# Side-chain replacements in a minibinder against a YCII-related domain

The target is a YCII-related domain-containing protein from Pseudomonadota, or possibly one domain of it: MQQYALVAYDYTDDGALDRRLACREAHLEGIRELVRLGNFISGGAIVDDEGKMIGSNVHCQFDNRSELDAWLERDPYVTQKVWEHIEIRTVKLVDLGA

The starting design is an 88-residue minibinder: FIEELIERFKGDKSLQTKEEFQRAIESIFSQLLSRAKTEIQKEILRHYLNVIRRIIKYNFSEGAPREEIAEIIRKRLNSTRNDLEANN

The predicted pose of the binder on its target:
């Protein structure tokens, strides 16, 4: 599988955090599906200095980019306009045996 | 060689329990590691062994049907073959 680093930043309008909170359980269900299939490596929220959630950071793996894109297109953080900007890089993550 | 191990895994309908799946996977990867010729091949094999170990643990803990677990494992075994071929 190819490994990806996904960095997403949330919309900054007044309703953005409410949309994130409303979608969180559905988003986590999609992440659990990635765990079930062996596609999820690690991830969590990006926070500012005050601990406010401002984005997401995900390390994942898929057989190809099309599988990643298909997951993103269905993810509620994309479909409900939680993530405004998504940066994706191909990576080789180290495995230190932990 | 890995194709033969994948086909044997696919055809083994007797695997039912978490422990049976774990033993089958450990056996497959032990055989693959014994034949690995490069450190890159060994790294790929260790990575996928860990991925599949987690698949087995997570999916049995969630009560997934054994047929679904077997299919997910087969998909990851195909990923292992493809990565080994790309780094041969």
């Amino acid at each position: 599988m190819q490994q990806y680093a996904l960095v997403a930043y949330d919309y900054t309008d007044d309703g953005a955090l409410d949309r994130r909170l409303a979608c969180r359980e559905a988003h986590l269900e999609g992440i659990r599906e990635l765990v079930r299939l062996g596609n999820f490596i690690s991830g969590g929220a990006i926070v500012d200095d005050e601990g406010k959630m401002i984005g997401s950071n995900v390390h994942c793996q898929f057989d190809n980019r099309s599988e990643l894109d298909a997951w993103l297109e269905r993810d509620p953080y994309v479909t409900q306009k939680v993530w405004e900007h998504i940066e994706i890089r191909t990576v080789k993550l180290v495995d230190l045996g932990a | 060689f890995i194709e033969e191990l994948i086909e044997r895994f696919k055809g083994d309908k007797s695997l039912q329990t978490k422990e049976e799946f774990q033993r089958a996977i450990e056996s497959i990867f032990s055989q693959l590691l014994s034949r690995a010729k490069t450190e890159i091949q060994k790294e790929i094999l260790r990575h996928y062994l860990n991925v599949i170990r987690r698949i087995i643990k997570y999916n049995f803990s969630e009560g997934a049907p054994r047929e679904e677990i077997a299919e997910i494992i087969r998909k990851r075994l195909n990923s292992t073959r493809n990565d080994l071929e790309a780094n041969n």

All structures and changes in binding described here are predictions, not measurements.

The binder meets the target with its third and fourth helices. Binder residues Ile55, Tyr58, Asn59, Glu68 and Ile72 gather around the end of a target helix and the loop that follows, from Val35 to Gly38. Binder Tyr48 and Asp83 hydrogen-bond to the backbone of target Met1, while binder Arg76 reaches both regions. Binder His47, Ser79 and Lys75 add polar contacts with target Gln61, Asp63 and Glu67, respectively.

## The target's amino terminus and the neighbouring helix end

For the mutant combining Tyr48 to Phe and Lys75 to Asn, predicted affinity holds about steady. Without a hydroxyl, Phe48 in helix 3 rests against target Met1 instead of hydrogen-bonding to its backbone, and Asn75 in helix 4 gives up the salt bridge to target Glu67. Binder His47 also loses its bond, but new contacts from elsewhere in helix 3 to target Met1, Ile41 and Lys92 may compensate. The starting design is retained.

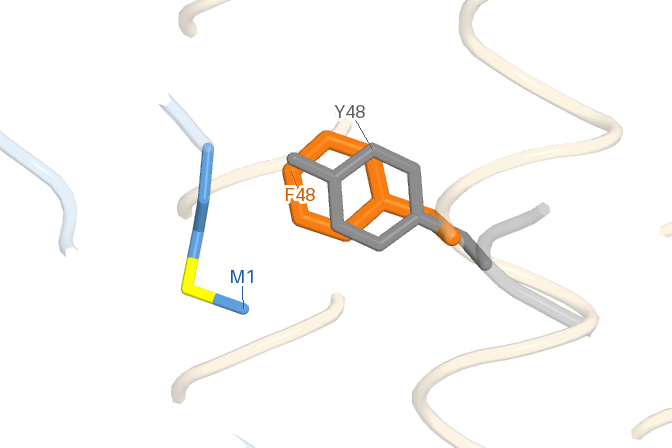
Tyr48 to Phe beside target Met1, with the old side chain in gray, the new one in orange and the target in blue. Each close-up shows one of several predicted models, with close polar atoms joined by dashes; the text goes by what most predictions agree on, which may be fewer bonds.

There is reason to expect that Arg76 to Tyr makes binding much weaker. From helix 4, the arginine lies against target Met1, hydrogen-bonds to the backbone of target Leu37 and pairs with target Asp63. The mutant cannot be placed reliably on the target, plausibly because a rigid, neutral ring cannot reproduce the reach and hydrogen bonding of arginine.

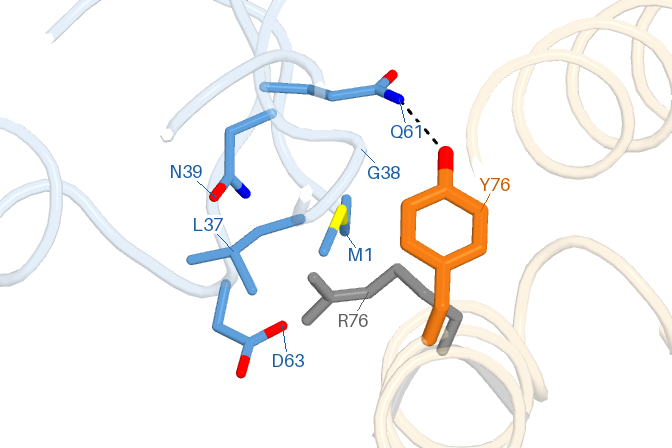
Arg76 to Tyr, with target Met1, Leu37, Gln61 and Asp63 among the surrounding residues.

The binder carrying Tyr58 to Pro and Ser79 to Leu is predicted to fall far short of the starting design. Tyr58 had covered target Val35 and Arg36, and Ser79 had hydrogen-bonded to target Asp63; now no dependable complex emerges. Proline may distort helix 3, and a leucine side chain cannot bond to a carboxylate, so either could be responsible.

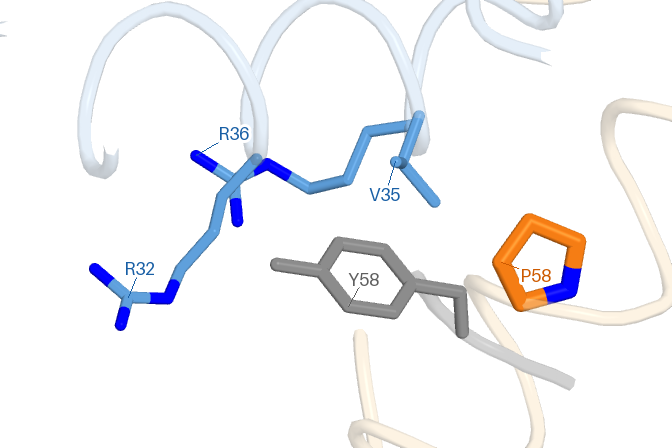
Tyr58 to Pro beside target Arg32, Val35 and Arg36.

Computed affinity following His47 to Asn and Arg76 to Gly turns out far lower, and the binding geometry is uncertain. Glycine removes the side chain that linked target Met1, Leu37 and Asp63, and may loosen helix 4. Its effect cannot be separated from that of replacing the histidine bonded to target Gln61.

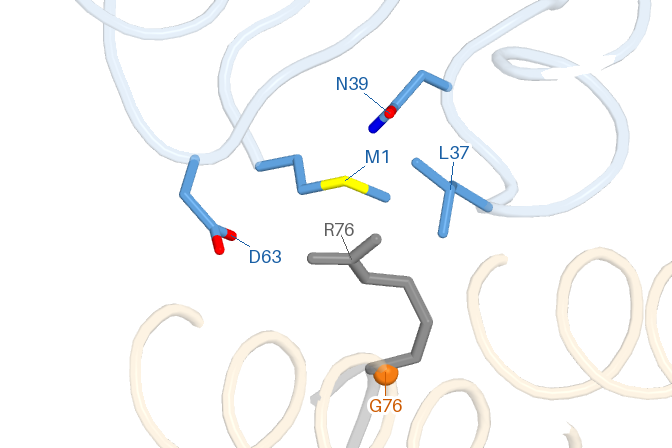
Arg76 to Gly, superimposed on the earlier design's pose, with target Met1, Leu37, Asn39 and Asp63.

## The binding face of helix 3

When His47 to Ile is introduced, predicted affinity rises, and this mutant becomes the best design so far. The hydrogen bond to target Gln61 disappears and Ile47 only grazes target Met1, so the benefit may be indirect. Binder Tyr48 now packs against Met1, and binder Arg54 lies on target Ile41 and bonds to its backbone. These gains appear to outweigh the polar contacts lost by binder Lys75 and Ser79.

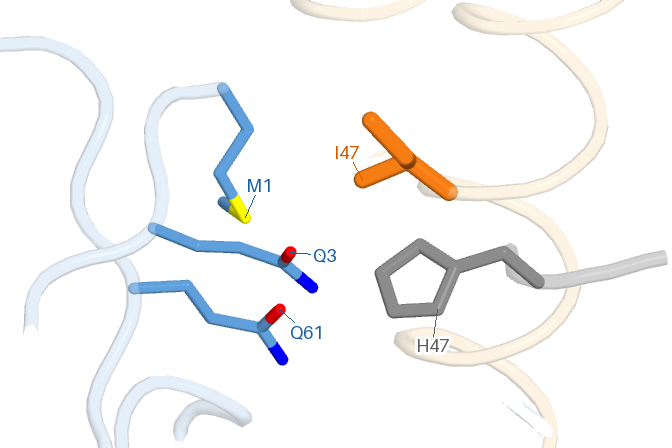
His47 to Ile beside target Met1, Gln3 and Gln61.

For the mutant with Glu43 to Gln and Asn50 to Thr, modelled affinity declines relative to the Ile47 design. Position 43 has no lasting target contact in either form, and position 50 only brushes target Asp95. Binder Ser79 even regains its bond to target Asp63, so the contacts do not explain the decline.

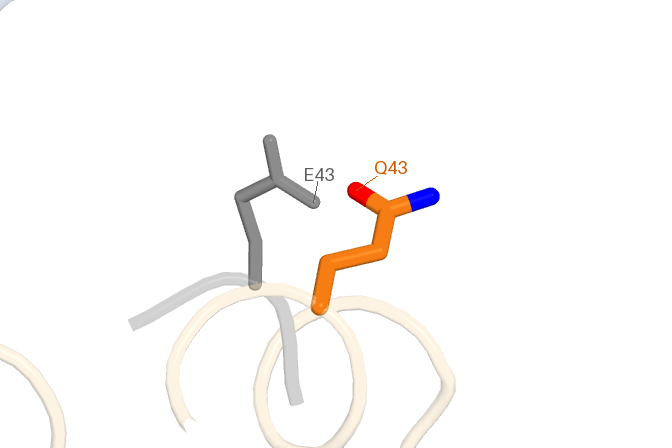
Glu43 to Gln, with no target residue near enough to be drawn.

Ile55 to Asn can be expected to weaken binding greatly. The isoleucine sits against target Leu37 and Gly38, where the helix gives way to a loop, and the mutant has no convincing bound arrangement. An amide in this position probably sheds water without finding hydrogen-bond partners in return.

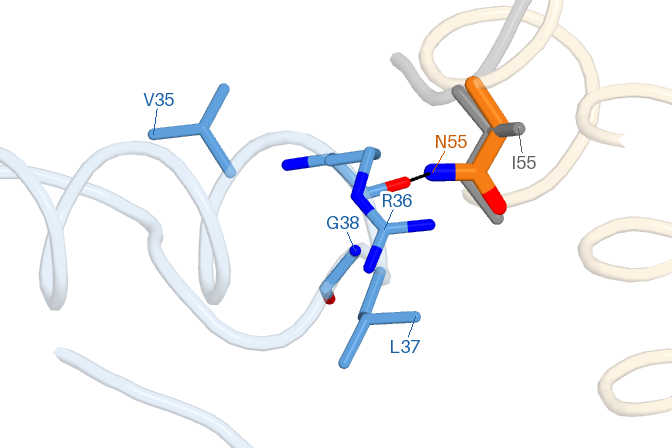
Ile55 to Asn against target Val35, Arg36, Leu37 and Gly38.

The binder carrying Glu43 to Gln and Val51 to Met is predicted to outperform the best design so far, and both replacements are carried forward. Whereas valine reached only target Met1, the longer, flexible methionine also reaches target Gly38 and Gln61. Gln43 merely skims target Lys92. Elsewhere, binder Asn50 gains a hydrogen bond to target Asp95, while binder Ile72 parts from target Arg36 and binder Arg76 loses its salt bridge. Fuller packing by Met51 is a plausible explanation, although the two replacements are not tested separately.

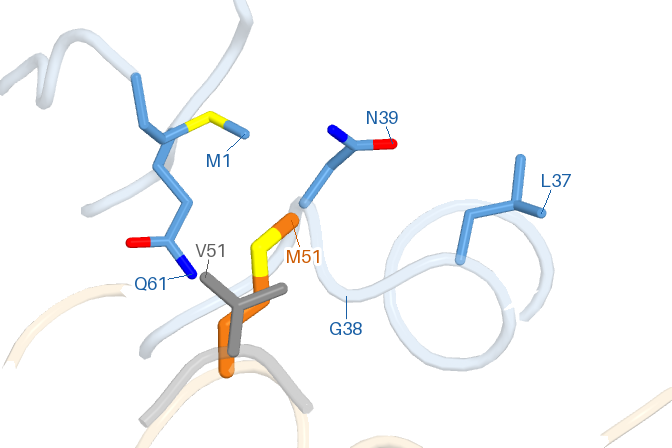
Val51 to Met among target Met1, Leu37, Gly38, Asn39 and Gln61.

## Around target Arg36, Leu37 and Gly38

Predicted affinity following Asn59 to Tyr and Glu68 to Gly is far lower than that of the Met51 design. Both original residues hold target Arg36, the asparagine through packing and a bond to its backbone, the glutamate through a salt bridge. Disturbing both holds at once may be why no trustworthy complex is obtained.

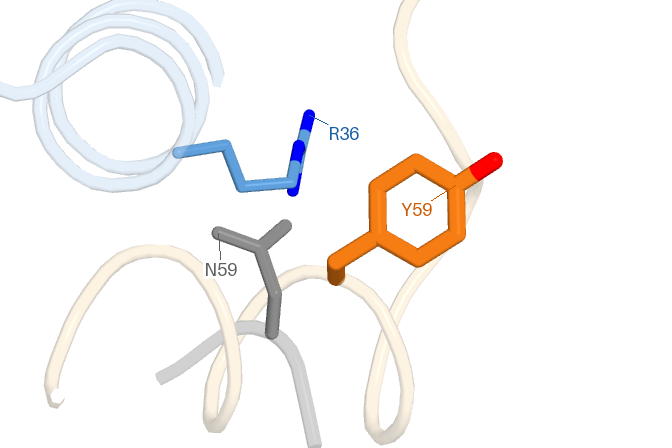
Asn59 to Tyr beside target Arg36.

When Met51 to Ile is put into the binder, computed affinity falls sharply. Methionine had spanned target Met1, Gly38 and Gln61, whereas the mutant finds no well-defined position on the target. Hydrophobicity alone seems insufficient: isoleucine, like the original valine, branches near the backbone and probably cannot extend into the same space.

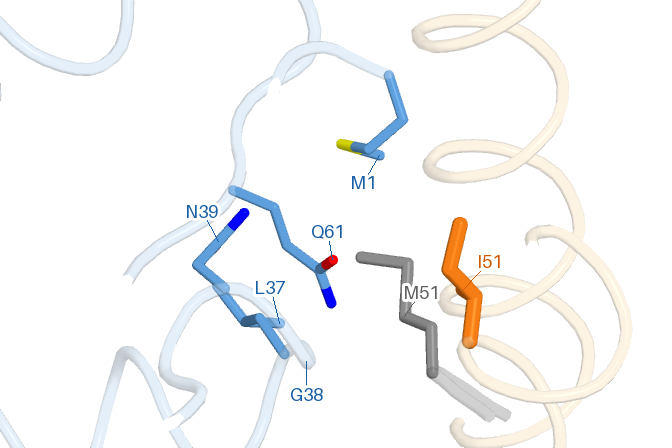
Met51 to Ile, superimposed on the earlier design's pose, near target Met1, Gly38 and Gln61.

For the Arg76 to Phe mutant, predicted affinity declines steeply, and the mode of binding is unresolved. In the best design so far, this arginine no longer pairs with target Asp63 but still bonds to the backbone of target Leu37. That bond, which a phenylalanine side chain cannot make, may therefore matter more than the salt bridge.

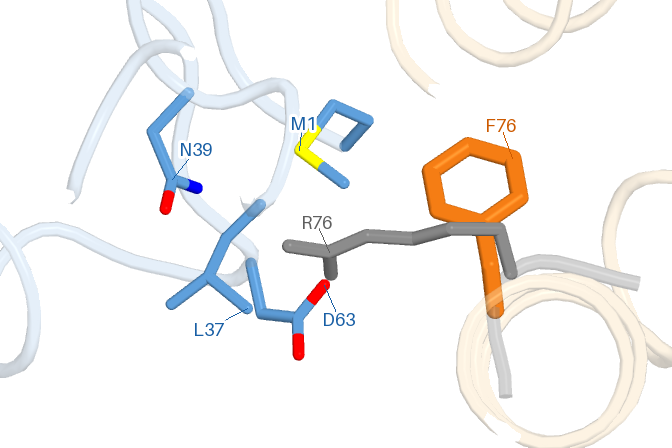
Arg76 to Phe, laid over the earlier design's pose, with target Met1, Leu37, Asn39 and Asp63.

There is reason to expect that Tyr48 to Val together with Arg76 to Leu makes binding far weaker. Neither aliphatic side chain can supply the former hydrogen bonds to the backbones of target Met1 and Leu37, and the complex cannot be modelled with confidence. The result agrees with the other Arg76 mutants, although losing the tyrosine may also contribute.

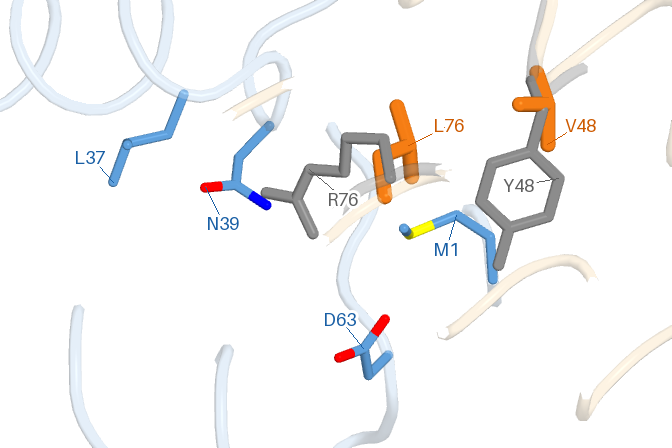
Arg76 to Leu and Tyr48 to Val, laid over the earlier design's pose, with target Met1, Leu37, Asn39 and Asp63.

## The strand surface at target Gln3 and Gln61

The binder carrying Ile47 to Val and Ile72 to Phe is predicted to underperform the best design so far. In that design Ile47 packs against target Met1 and Gln3, and the shorter valine keeps only Met1. Phe72 in helix 4 retains contact with target Leu37 and adds Arg36. The cost may lie in the lost Gln3 contact or in accommodating the larger ring.

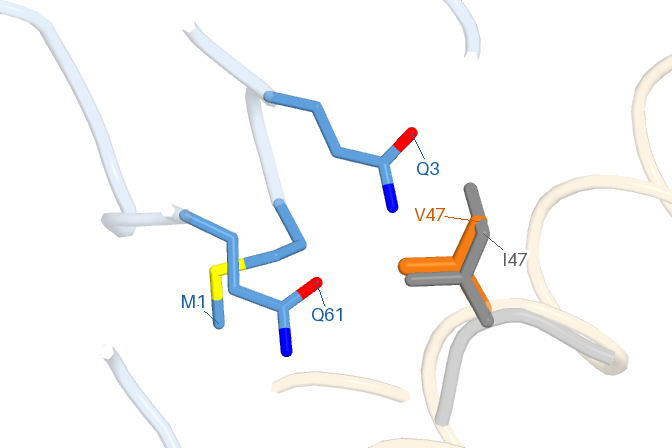
Ile47 to Val beside target Met1, Gln3 and Gln61.

Modelled affinity following the reversion of Ile47 to His turns out much lower. Histidine trades packing against target Met1 and Gln3 for the old hydrogen bond to target Gln61, and binder Arg54 releases target Ile41, although helix 4 recovers several contacts. This mirrors the forward replacement and suggests that isoleucine lets helix 3 settle more favorably on the target.

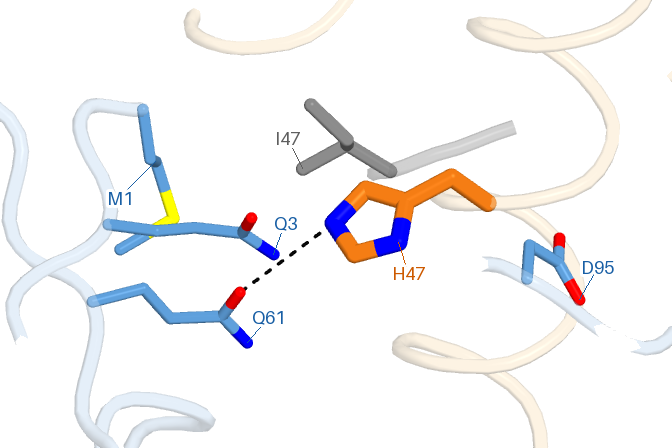
Ile47 to His with target Met1, Gln3, Gln61 and Asp95.

When Ile47 to His and Asn59 to Met are introduced together, predicted affinity falls far below that of the best design so far. Histidine alone was already costly but left a defined complex, which this mutant lacks. The difference suggests a role for the hydrogen bond from Asn59 to the backbone of target Arg36, which methionine cannot provide.

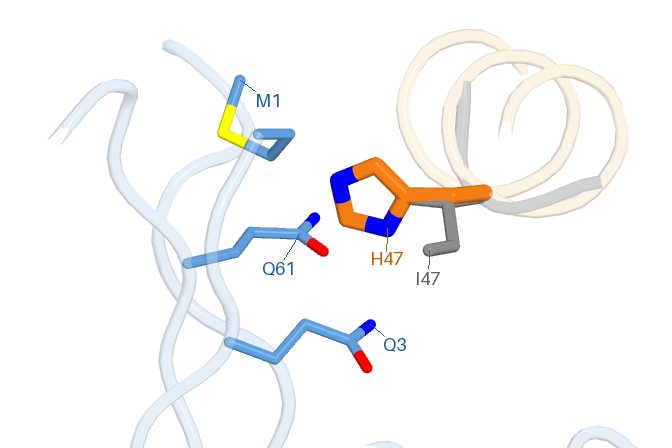
Ile47 to His, superimposed on the earlier design's pose, beside target Met1, Gln3 and Gln61.

## From target Asp95 to the binder's tyrosines

For the mutant with Asn50 to Thr and Thr80 to Leu, predicted affinity improves, making it the best design so far. Thr50 preserves the hydrogen bond to target Asp95, and position 80 has no persistent target contact before or after. Binder Ile72, Arg76 and Ser79, however, regain contacts with target Arg36, Met1 and Asp63, respectively. Leucine favors helices more than threonine does and might steady helix 4, but neither replacement can be credited alone.

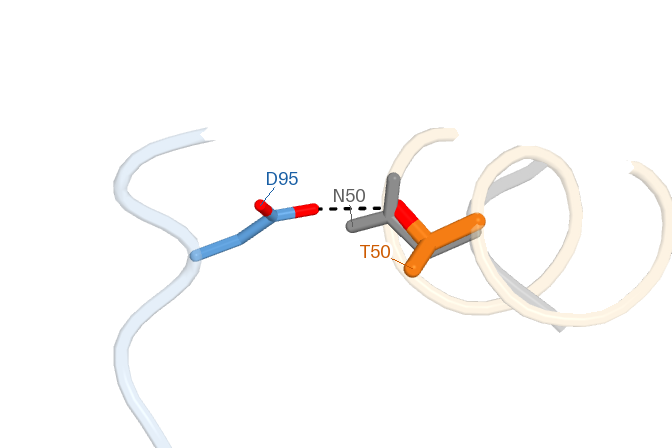
Asn50 to Thr beside target Asp95.

Tyr48 to Leu combined with Tyr58 to Phe is expected to make binding much weaker. Phe58 still covers target Val35 and Arg36, whereas Leu48 loses both the packing and the backbone hydrogen bond at target Met1. Binder Ser79 also loses its bond to target Asp63, while binder Ile47 gains contact with target Gln3. Position 48 is the likelier cause, though it is not isolated.

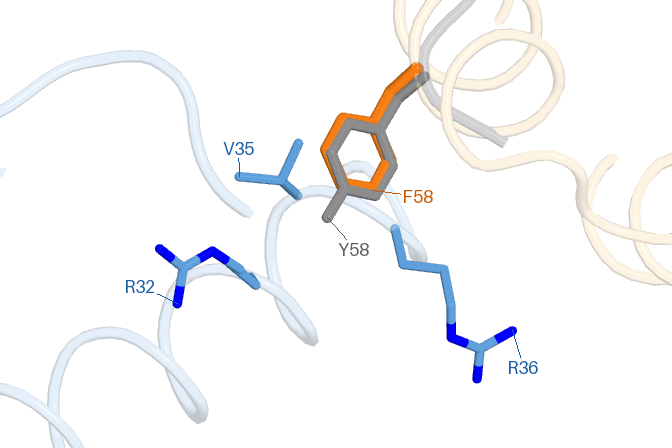
Tyr58 to Phe beside target Arg32, Val35 and Arg36.

## The interface as a whole

The best design overall carries Glu43 to Gln, His47 to Ile, Asn50 to Thr, Val51 to Met and Thr80 to Leu. It is predicted to bind far better than the starting design, and its interface is modelled with confidence.

Its sequence is: FIEELIERFKGDKSLQTKEEFQRAIESIFSQLLSRAKTEIQKQILRIYLTMIRRIIKYNFSEGAPREEIAEIIRKRLNSLRNDLEANN

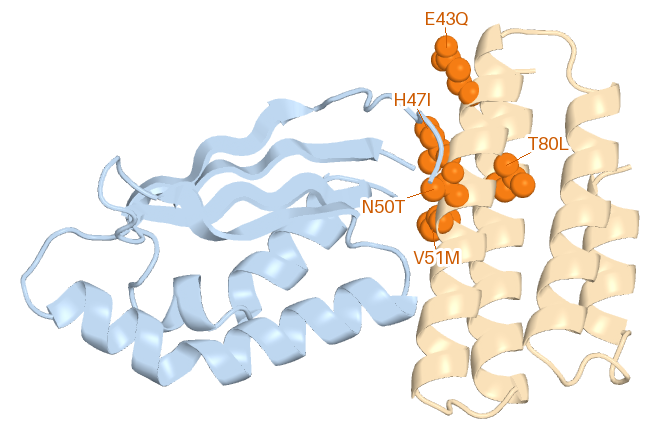
The final complex, with the target in pale blue, the binder in pale orange and the side chains that differ from the start as orange spheres.

The predictions favor a binder that combines close packing with hydrogen bonds to the target's backbone. Binder Tyr48 and Asp83 bond to the backbone at target Met1, while binder Arg54, Asn59 and Arg76 do so at target Ile41, Arg36 and Leu37. Packing is best served by a long, unbranched methionine at binder position 51, isoleucines at 55 and 72, and aromatic rings at 48 and 58. Isoleucine is preferred over histidine at 47, perhaps indirectly, since it is not among the final design's steady contacts. Binder Thr50, Glu68 and Ser79 supply polar partners for target Asp95, Arg36 and Asp63.

The predictions argue most clearly against an aromatic ring in place of binder Arg76, asparagine at 55, isoleucine at 51 and histidine at 47. With less certainty, because the evidence comes from paired replacements, they also disfavor aliphatic residues at 48 or 76, loss of the Asn59 amide, and proline or glycine within the contacting helices.